# Side-chain replacements in a nanobody against a BrnT toxin

A phenylalanine on a β-strand marks the site considered here on a bacterial BrnT family toxin. Around it lie aliphatic side chains, a charged loop and a helix. The binder is a 115-residue nanobody. All structures and outcomes below are model predictions, and experiments might show different effects.

Target sequence: MRFIWDENKRQSNLDKHGFDFVDAFQVFEGATLTFEDDRYAYGEQRFITLGLLSGRVVVIAHTEVGDEIRVISMREGTKREQIIFFQSLSN

Starting nanobody: QLQLVESGGGLVQAGGSMRLSCAASRNISSFEIGWHRQAPGKQRELVAKILVDLKDYADSVKGRFTISRDNTKNTVYLQMNSLKVEDTAVYYCAALSILSGEDYWGQGTQVTVSS

This is the structural model for those sequences.
């Protein structure tokens, strides 16, 4: 599994949210909950992955092509997202 | 902006089986989908829910009911086996957005289990 991203987006995400895309691989190595994001007409298939980074619930927006994951954004989960993530672990 | 339409309800003998369908008007991958039921004079109760591939059931239906989804058809199913008279109710499909918390409800389908 390989991770790719736009470098300008990596920098802006780090500035805005405090999360660096270089750490995304750590989230995907652990327990995750992934679903397709169809809220908008993105022009491509997009996914949302909930997981853990350093004890915090994080939310990663990404696409997938083959075995590559293109990271679009990375942020802390909302209270709702944290609850849903931990519920997914109890199954 | 999400519409849900239930189908598959009707009359069935105790011990029988029935499959309910909930057709959604668009992709439901970002939703937790649930089946709820309301018998006359009782409060609406959660029967089963599905979040991605994670399934959860009320104790009263465990081992008898199975929830599943087909994302290519934007449809969620409730397979009901070994039906009991106590399962008689209007069954509602509900969708709760994982990200926004908005919820949507269908109009319901009647299930009647006769002895």
């Amino acid at each position: 599994m390989r991770f790719i991203w736009d470098e300008n987006k990596r920098q802006s995400n780090l500035d805005k949210h405090g999360f660096d895309f270089v750490d995304a691989f750590q989230v995907f190595e652990g327990a995750t909950l992934t679903f397709e994001d169809d809220r908008y007409a993105y022009g491509e298939q997009r996914f949302i992955t909930l997981g853990l980074l350093s004890g915090r619930v994080v939310v990663i927006a990404h696409t997938e092509v083959g075995d590559e994951i293109r990271v679009i954004s990375m942020r802390e989960g909302t209270k709702r997202e944290q609850i849903i993530f931990f519920q997914s672990l109890s199954n | 902006q999400l519409q849900l339409v239930e189908s598959g309800g009707g009359l069935v003998q105790a011990g029988g089986s029935m499959r309910l369908s909930c057709a959604a008007s668009r992709n439901i991958s970002s939703f937790e989908i649930g089946w709820h039921r309301q018998a006359p004079g009782k409060q609406r109760e959660l029967v089963a829910k599905i979040l991605v591939d994670l399934k959860d059931y009320a104790d009263s239906v465990k081992g008898r009911f199975t929830i599943s989804r087909d994302n290519t058809k934007n449809t969620v199913y409730l397979q009901m086996n070994s039906l009991k008279v106590e399962d008689t109710a209007v069954y509602y499909c509900a969708a709760l957005s994982i990200l926004s918390g908005e919820d949507y409800w269908g109009q319901g389908t009647q299930v009647t289990v006769s002895s």

Numbering runs sequentially along each chain, without an antibody scheme, and every replacement is in the binder. At the start, CDR1 residues Asn27, Ser29 and Ser30 rest against target Asp38, Glu36 and Phe35, respectively. CDR2 meets target Leu33, Ile84 and Ser88, while CDR3 meets target Phe35, Arg39, Glu81 and Ile84. Each round modifies the baseline, meaning the best design so far, and is compared with it.

## 1. Positions 29 and 100

Together, p.Ser29Gly and p.Ser100Thr are expected to enhance affinity, and both enter the baseline. Ser29 lies against target Glu36, whereas Gly29 makes a backbone hydrogen bond to target Asp38, as binder Ser30 now does too. In CDR3, Thr100 turns a glancing contact with target Arg80 into a backbone hydrogen bond. These bonds may outweigh the contact lost between binder Leu51 and target Ile84, but neither replacement can be credited alone.

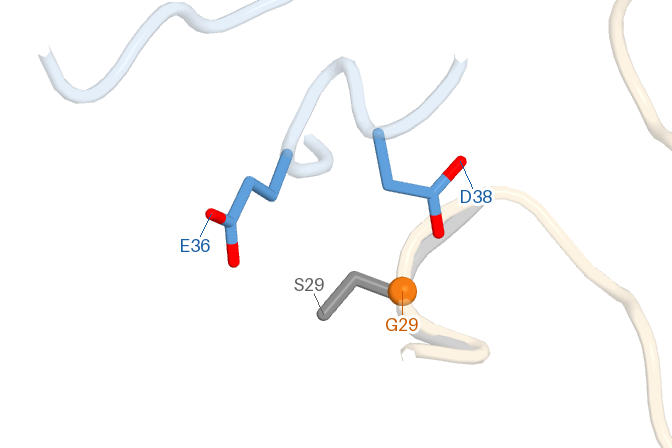
The p.Ser29Gly replacement, with the old side chain in gray, the new residue in orange and target Glu36 and Asp38 in blue. The close-ups each come from a single predicted structure, whose polar contacts are dashed; a bond that most other predictions lack is treated as absent in the text.

## 2. Positions 54 and 56

With p.Leu54Ala and p.Asp56Asn, predicted affinity decreases, so the baseline stands. Leu54 normally rests on target Ser88, and Asp56 has no consistent partner. The variant cannot be placed reliably on the target. Alanine may be too short to reach the helix, although removing the charge at position 56 could also matter.

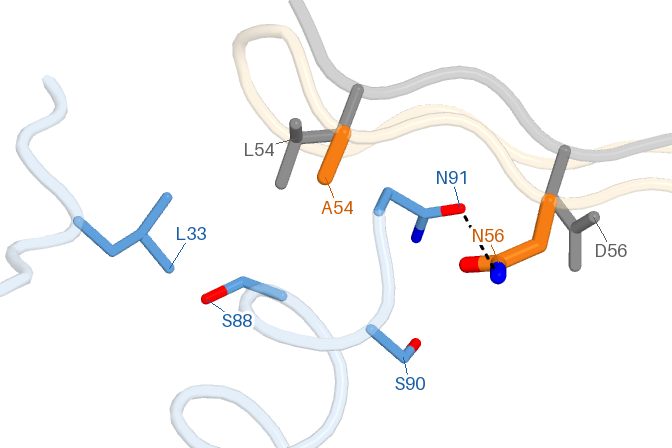
The p.Leu54Ala and p.Asp56Asn replacements with target Leu33, Ser88, Ser90 and Asn91.

## 3. Positions 29 and 54

The combination of p.Gly29Ser and p.Leu54Val ranks far lower and is discarded. It alters the residues that bond to target Asp38 and lean on target Ser88, and no dependable complex emerges. Serine may disfavor the loop shape that glycine allows, or the shorter, β-branched valine may fit poorly.

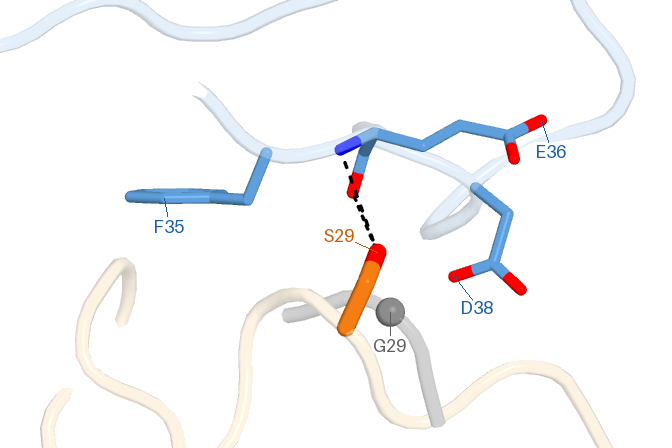
The p.Gly29Ser replacement beside target Phe35, Glu36 and Asp38.

## 4. Positions 27 and 29

A variant carrying p.Asn27Ser and p.Gly29Pro is predicted to bind more tightly and becomes the baseline. Asn27 hydrogen-bonds to target Glu36 and lies against target Asp38, while Ser27 only grazes the latter. Pro29 gives up glycine's backbone bond but sets its ring against both acidic residues.

Elsewhere, binder Leu51 shifts from target Leu33 to Ile84, binder Leu54 gains target Leu33 and Asn91, and binder Thr100 loses its bond to target Arg80. Better packing and a stiffer CDR1 plausibly compensate for the lost hydrogen bonds.

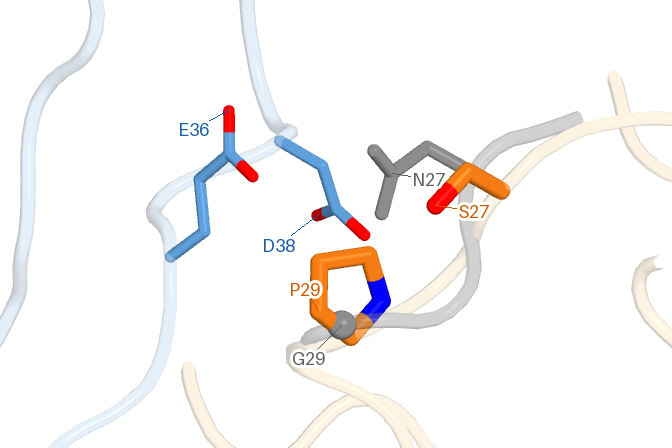
The p.Gly29Pro and p.Asn27Ser replacements with target Glu36 and Asp38.

## 5. Position 51

Predicted affinity increases with p.Leu51Ile, which is retained. Leucine sits against target Ile84, whereas isoleucine only brushes target Leu33, Ile84 and Gln87. The gains appear nearby: binder Lys49 hydrogen-bonds to target Gln87 and binder Val52 reaches target Phe35, although binder Leu54 leaves target Leu33. Moving the side-chain branch may help the neighboring residues settle onto the target.

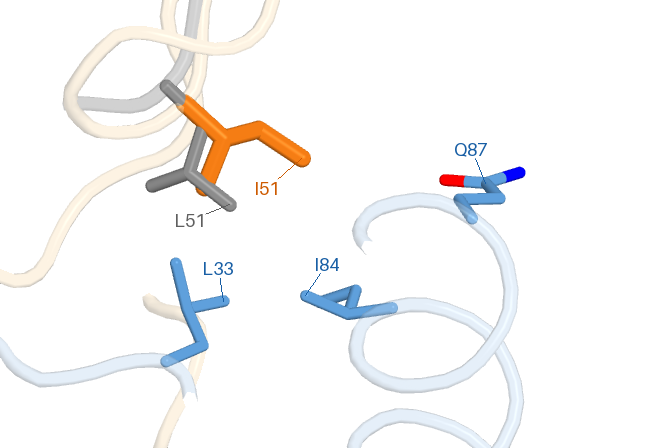
The p.Leu51Ile replacement among target Leu33, Ile84 and Gln87.

## 6. Position 98

The p.Ile98Val replacement leaves predicted affinity essentially unchanged and is not adopted. Both residues contact target Phe35 and Ile84 and bond through their backbone to target Arg80. Isoleucine's extra carbon seems dispensable here.

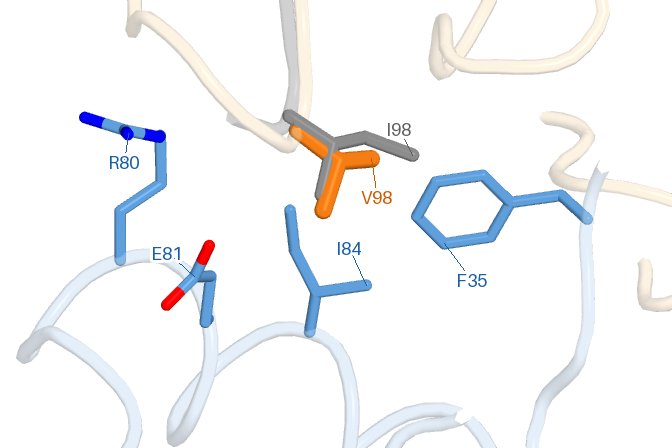
The p.Ile98Val replacement with target Phe35, Arg80, Glu81 and Ile84.

## 7. Positions 49 and 51

Introducing p.Lys49Asn with p.Ile51Pro is expected to reduce affinity sharply, and neither is kept. The variant's placement is uncertain, so any explanation rests on the old contacts. Asparagine may be too short to reproduce the lysine's bond to target Gln87. Proline, which lacks a backbone NH, may distort CDR2 where it approaches target Leu33 and Ile84.

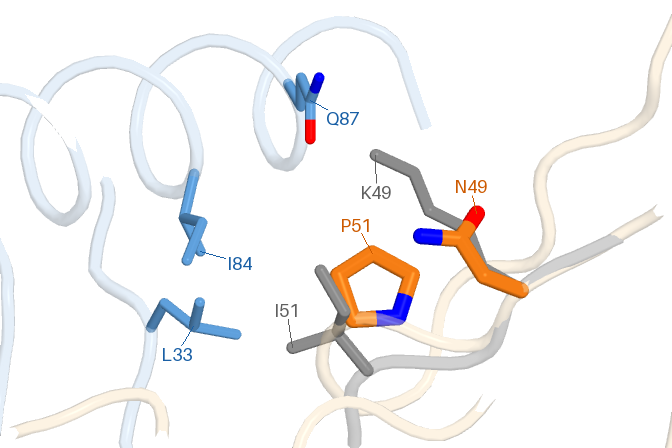
The p.Ile51Pro and p.Lys49Asn variant laid onto the earlier design's pose, with target Leu33, Ile84 and Gln87.

## 8. Position 29

On its own, p.Pro29Gly ranks far lower, so proline stays. Glycine exchanges the ring's packing against target Glu36 and Asp38 for a backbone bond to Asp38. Binder Ser27 also gains a bond to that aspartate, binder Ser30 loses its backbone bond to it, and binder Thr100 regains its bond to target Arg80. The new hydrogen bonds do not rescue the design, which suggests that proline's packing or rigidity is worth more.

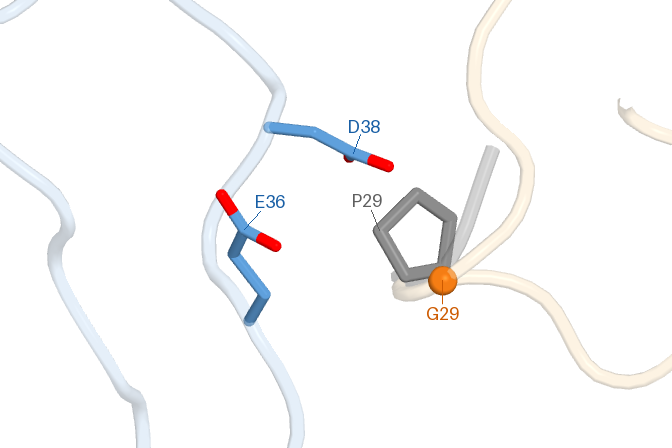
The p.Pro29Gly replacement next to target Glu36 and Asp38.

## 9. Positions 30 and 98

The predicted effect of p.Ser30Gly with p.Ile98Val is about neutral, and the baseline is unchanged. Ser30 rests on target Phe35 and bonds to target Asp38 through both backbone and side chain. Gly30 merely skims target Phe35 and Glu36, and binder Val52 also loses the phenylalanine. Val98 preserves isoleucine's contacts. The contacts do not explain why these losses carry no apparent cost.

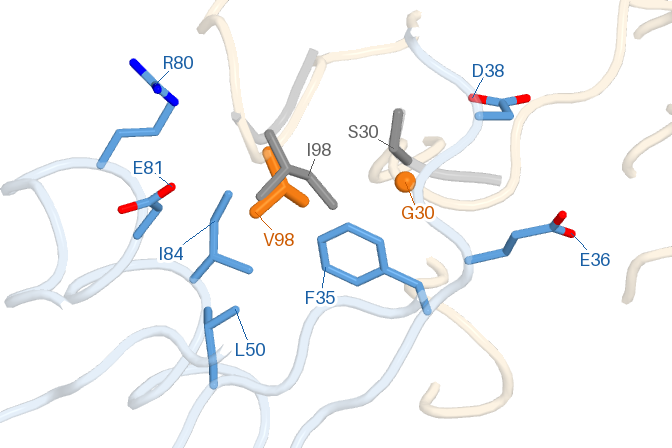
The p.Ile98Val and p.Ser30Gly replacements with target residues including Phe35, Glu36, Asp38, Arg80 and Ile84.

## 10. Position 30

With p.Ser30Gly alone, the nanobody is predicted to bind more weakly, and serine remains. The bonds to target Asp38 again disappear, contact with target Phe35 thins, and binder Val52 parts from that ring. Serine therefore appears useful. Comparison with round 9 hints that Val98 offsets its loss there.

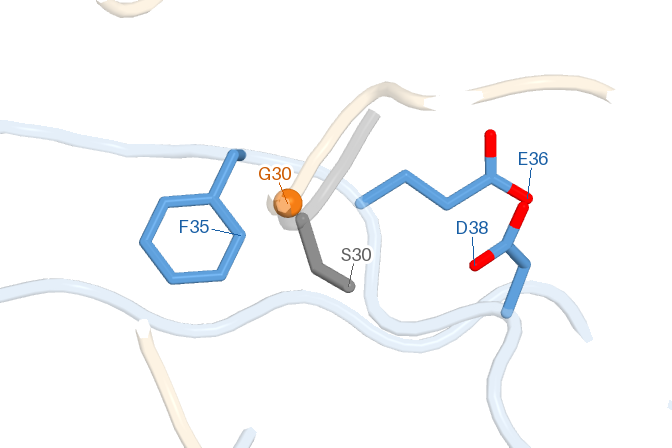
The p.Ser30Gly replacement beside target Phe35, Glu36 and Asp38.

## 11. Positions 54 and 55

The pair p.Leu54Lys and p.Lys55Thr ranks higher and is carried forward. Lys54 keeps leucine's contacts with target Ser88 and Asn91. Thr55 lightly touches target Asn91, where Lys55 has no stable contact, and binder Ser30 loses its backbone bond to target Asp38. A long side chain with a polar tip may suit this polar end of the helix, but the contacts change too little to establish a cause.

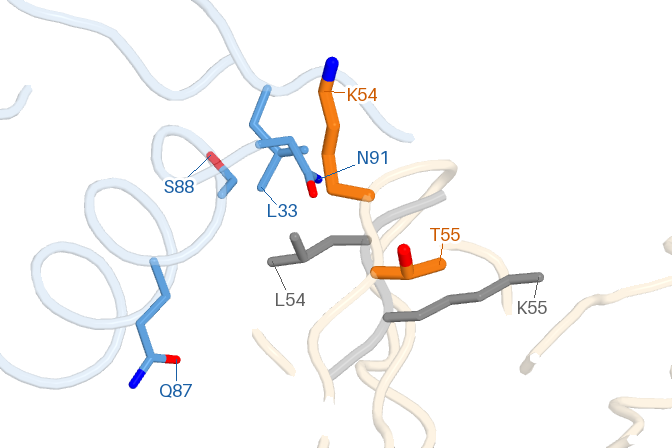
The p.Leu54Lys and p.Lys55Thr replacements with target Leu33, Gln87, Ser88 and Asn91.

## 12. Position 30

For p.Ser30Ile, the predicted effect is strongly negative, and the baseline holds. Isoleucine keeps contact with target Phe35 and adds target Arg39, but cannot supply serine's hydrogen bond to target Asp38. Binder Ser27 gains a bond to that aspartate instead. A bulky nonpolar group probably fits badly beside a carboxylate that otherwise accepts a small hydroxyl.

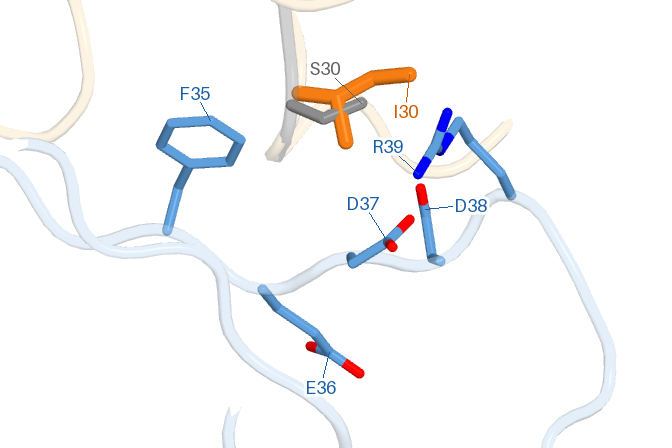
The p.Ser30Ile replacement along target Phe35, Glu36, Asp37, Asp38 and Arg39.

## 13. Position 52

The p.Val52Thr variant ranks about level with the baseline and is not taken up. Valine touches target Leu33 and Phe35, while threonine keeps only Leu33. Their similar size and branching may explain why a hydroxyl is tolerated at this hydrophobic patch.

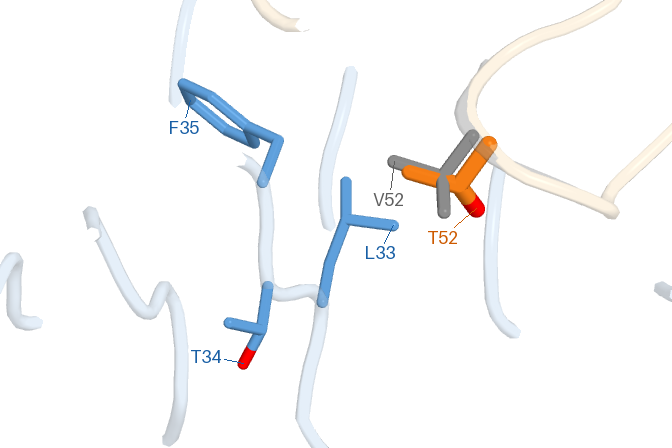
The p.Val52Thr replacement with target Leu33, Thr34 and Phe35.

## 14. Positions 98 and 100

Predicted affinity decreases steeply with p.Ile98Trp and p.Thr100Trp, and both are dropped. In the baseline, Ile98 fits against target Phe35 and Ile84, while Thr100 just reaches target Arg39 and Arg80. The variant has no trustworthy binding geometry. The large indole rings may crowd CDR3 off the surface, though either one could be responsible.

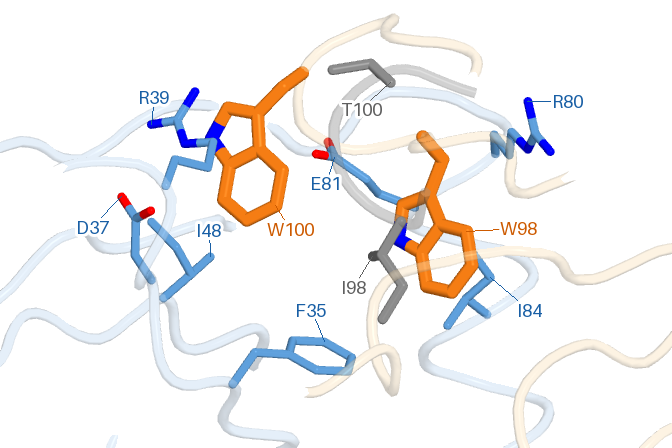
The p.Ile98Trp and p.Thr100Trp replacements with target residues including Phe35, Arg39, Arg80 and Ile84.

## 15. Position 54

Little change in affinity is expected from p.Lys54His, so lysine stays. Histidine retains packing against target Ser88 and adds a hydrogen bond to its backbone, but loses lysine's contact with target Asn91. The exchange appears even, suggesting that this position accepts more than one sizeable polar residue.

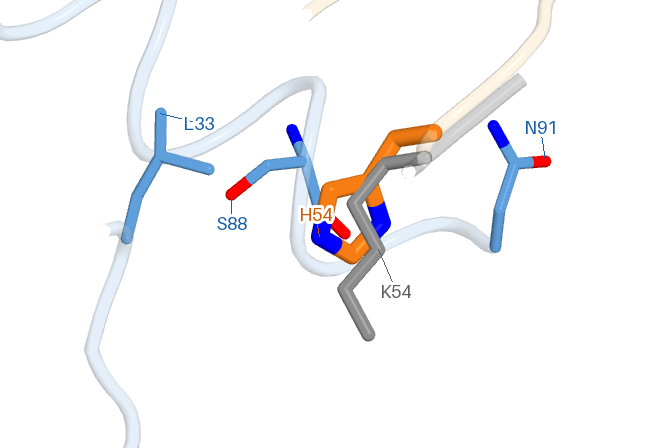
The p.Lys54His replacement near target Leu33, Ser88 and Asn91.

## 16. Positions 30 and 55

A design with p.Ser30Ile and p.Thr55Leu is predicted to bind much more weakly and is set aside. As in round 12, Ile30 trades the bond to target Asp38 for contact with target Arg39, and binder Ser27 bonds to the aspartate. Leu55 loses threonine's faint contact with target Asn91. Binder Ile98 and Leu99 also lose their backbone bonds to target Arg80. Ile30 alone carries a large penalty, so the contribution of Leu55 is unclear.

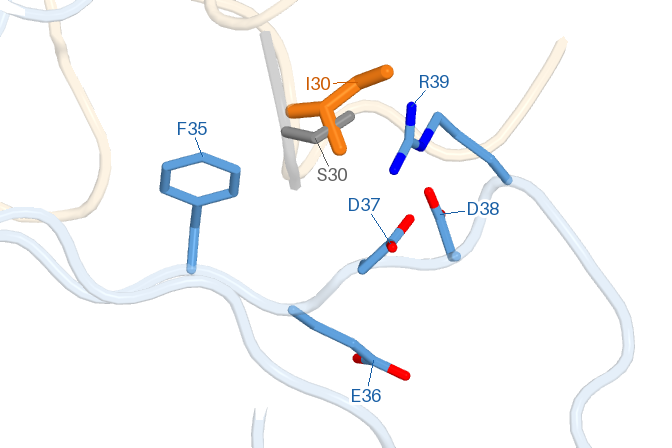
The p.Ser30Ile replacement with target Phe35 through Arg39.

## 17. Position 98

The single replacement p.Ile98Ser is expected to reduce affinity greatly and is rejected. Isoleucine covers target Phe35 and Ile84 and bonds through its backbone to target Arg80, whereas the serine variant yields no reliable complex. Since valine is tolerated, serine is probably too small and polar for this hydrophobic surface.

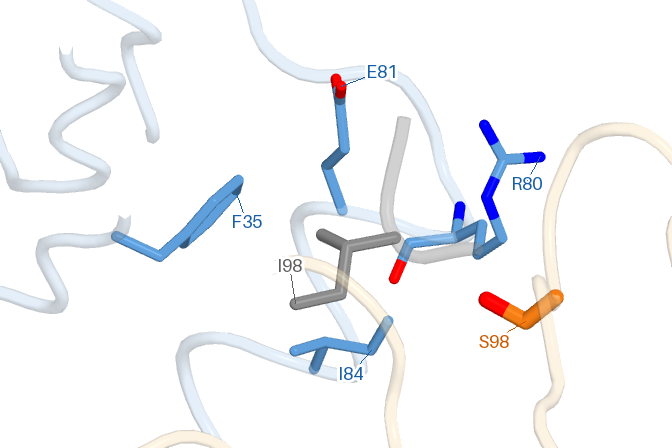
The p.Ile98Ser variant laid onto the earlier design's pose, with target Phe35, Arg80, Glu81 and Ile84.

## 18. Positions 52 and 55

Combining p.Val52Glu with p.Thr55Ile has a large negative predicted effect, leaving the baseline in place. Glu52 still meets target Phe35 but loses target Leu33, while Ile55 gains a backbone bond to target Asn91. Placing a carboxylate against nonpolar side chains is a likely cost, because it sheds water without gaining a partner. An effect of Ile55 cannot be excluded.

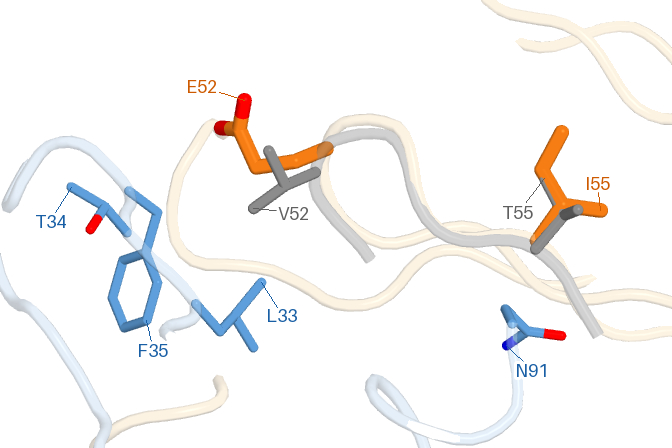
The p.Val52Glu and p.Thr55Ile replacements with target Leu33, Thr34, Phe35 and Asn91.

## 19. Position 98

On the present baseline, p.Ile98Val ranks higher and is adopted. Valine preserves the contacts with target Phe35 and Ile84 and the backbone bond to target Arg80. Binder Leu96 now lies against that arginine, and binder Ser97 forms a backbone bond to it. The smaller side chain may let CDR3 seat more closely. The same replacement is neutral in round 6, before Lys54 and Thr55 are present, so the benefit may depend on context or partly reflect variation between predictions.

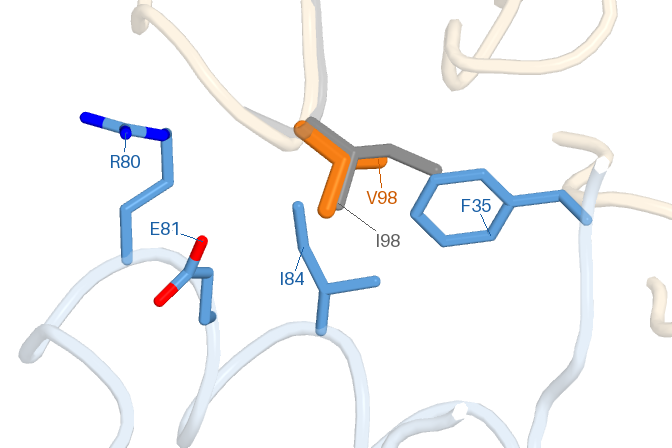
The p.Ile98Val replacement beside target Phe35, Arg80, Glu81 and Ile84.

## The resulting design

The best design overall comes from round 19: QLQLVESGGGLVQAGGSMRLSCAASRSIPSFEIGWHRQAPGKQRELVAKIIVDKTDYADSVKGRFTISRDNTKNTVYLQMNSLKVEDTAVYYCAALSVLTGEDYWGQGTQVTVSS

It carries p.Asn27Ser, p.Ser29Pro, p.Leu51Ile, p.Leu54Lys, p.Lys55Thr, p.Ile98Val and p.Ser100Thr. It ranks far higher than the starting nanobody, and its interface is predicted with confidence.

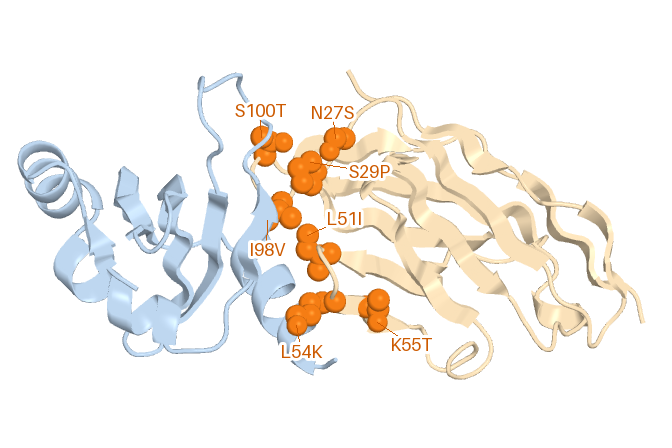
The whole final complex, with the target in pale blue, the binder in pale orange and side chains that differ from the start as orange spheres.

## What the target favors in a binder

The predictions favor medium-sized aliphatic side chains around target Phe35, Leu33 and Ile84, supplied by binder Ile51, Val52, Val98 and Leu99. Position 98 suits valine or isoleucine, and position 52 also accepts threonine. Beside this patch, the backbone of binder residues 97 to 99 hydrogen-bonds to target Arg80.

At the target's acidic Glu36 and Asp38, the predictions favor proline at binder position 29 and a small hydrogen-bonding serine at 30, with binder Arg26 adding a salt bridge to Asp38. Near the end of the helix, binder Lys49 bonds to target Gln87, lysine or histidine at binder position 54 meets target Ser88, and the backbone of binder Thr55 bonds to target Asn91.

Single replacements argue against glycine in place of Pro29, glycine or isoleucine at 30, and serine at 98. Tryptophans at 98 and 100, asparagine at 49, proline at 51, glutamate at 52 and short side chains at 54 also look unfavorable, although that evidence comes only from paired replacements.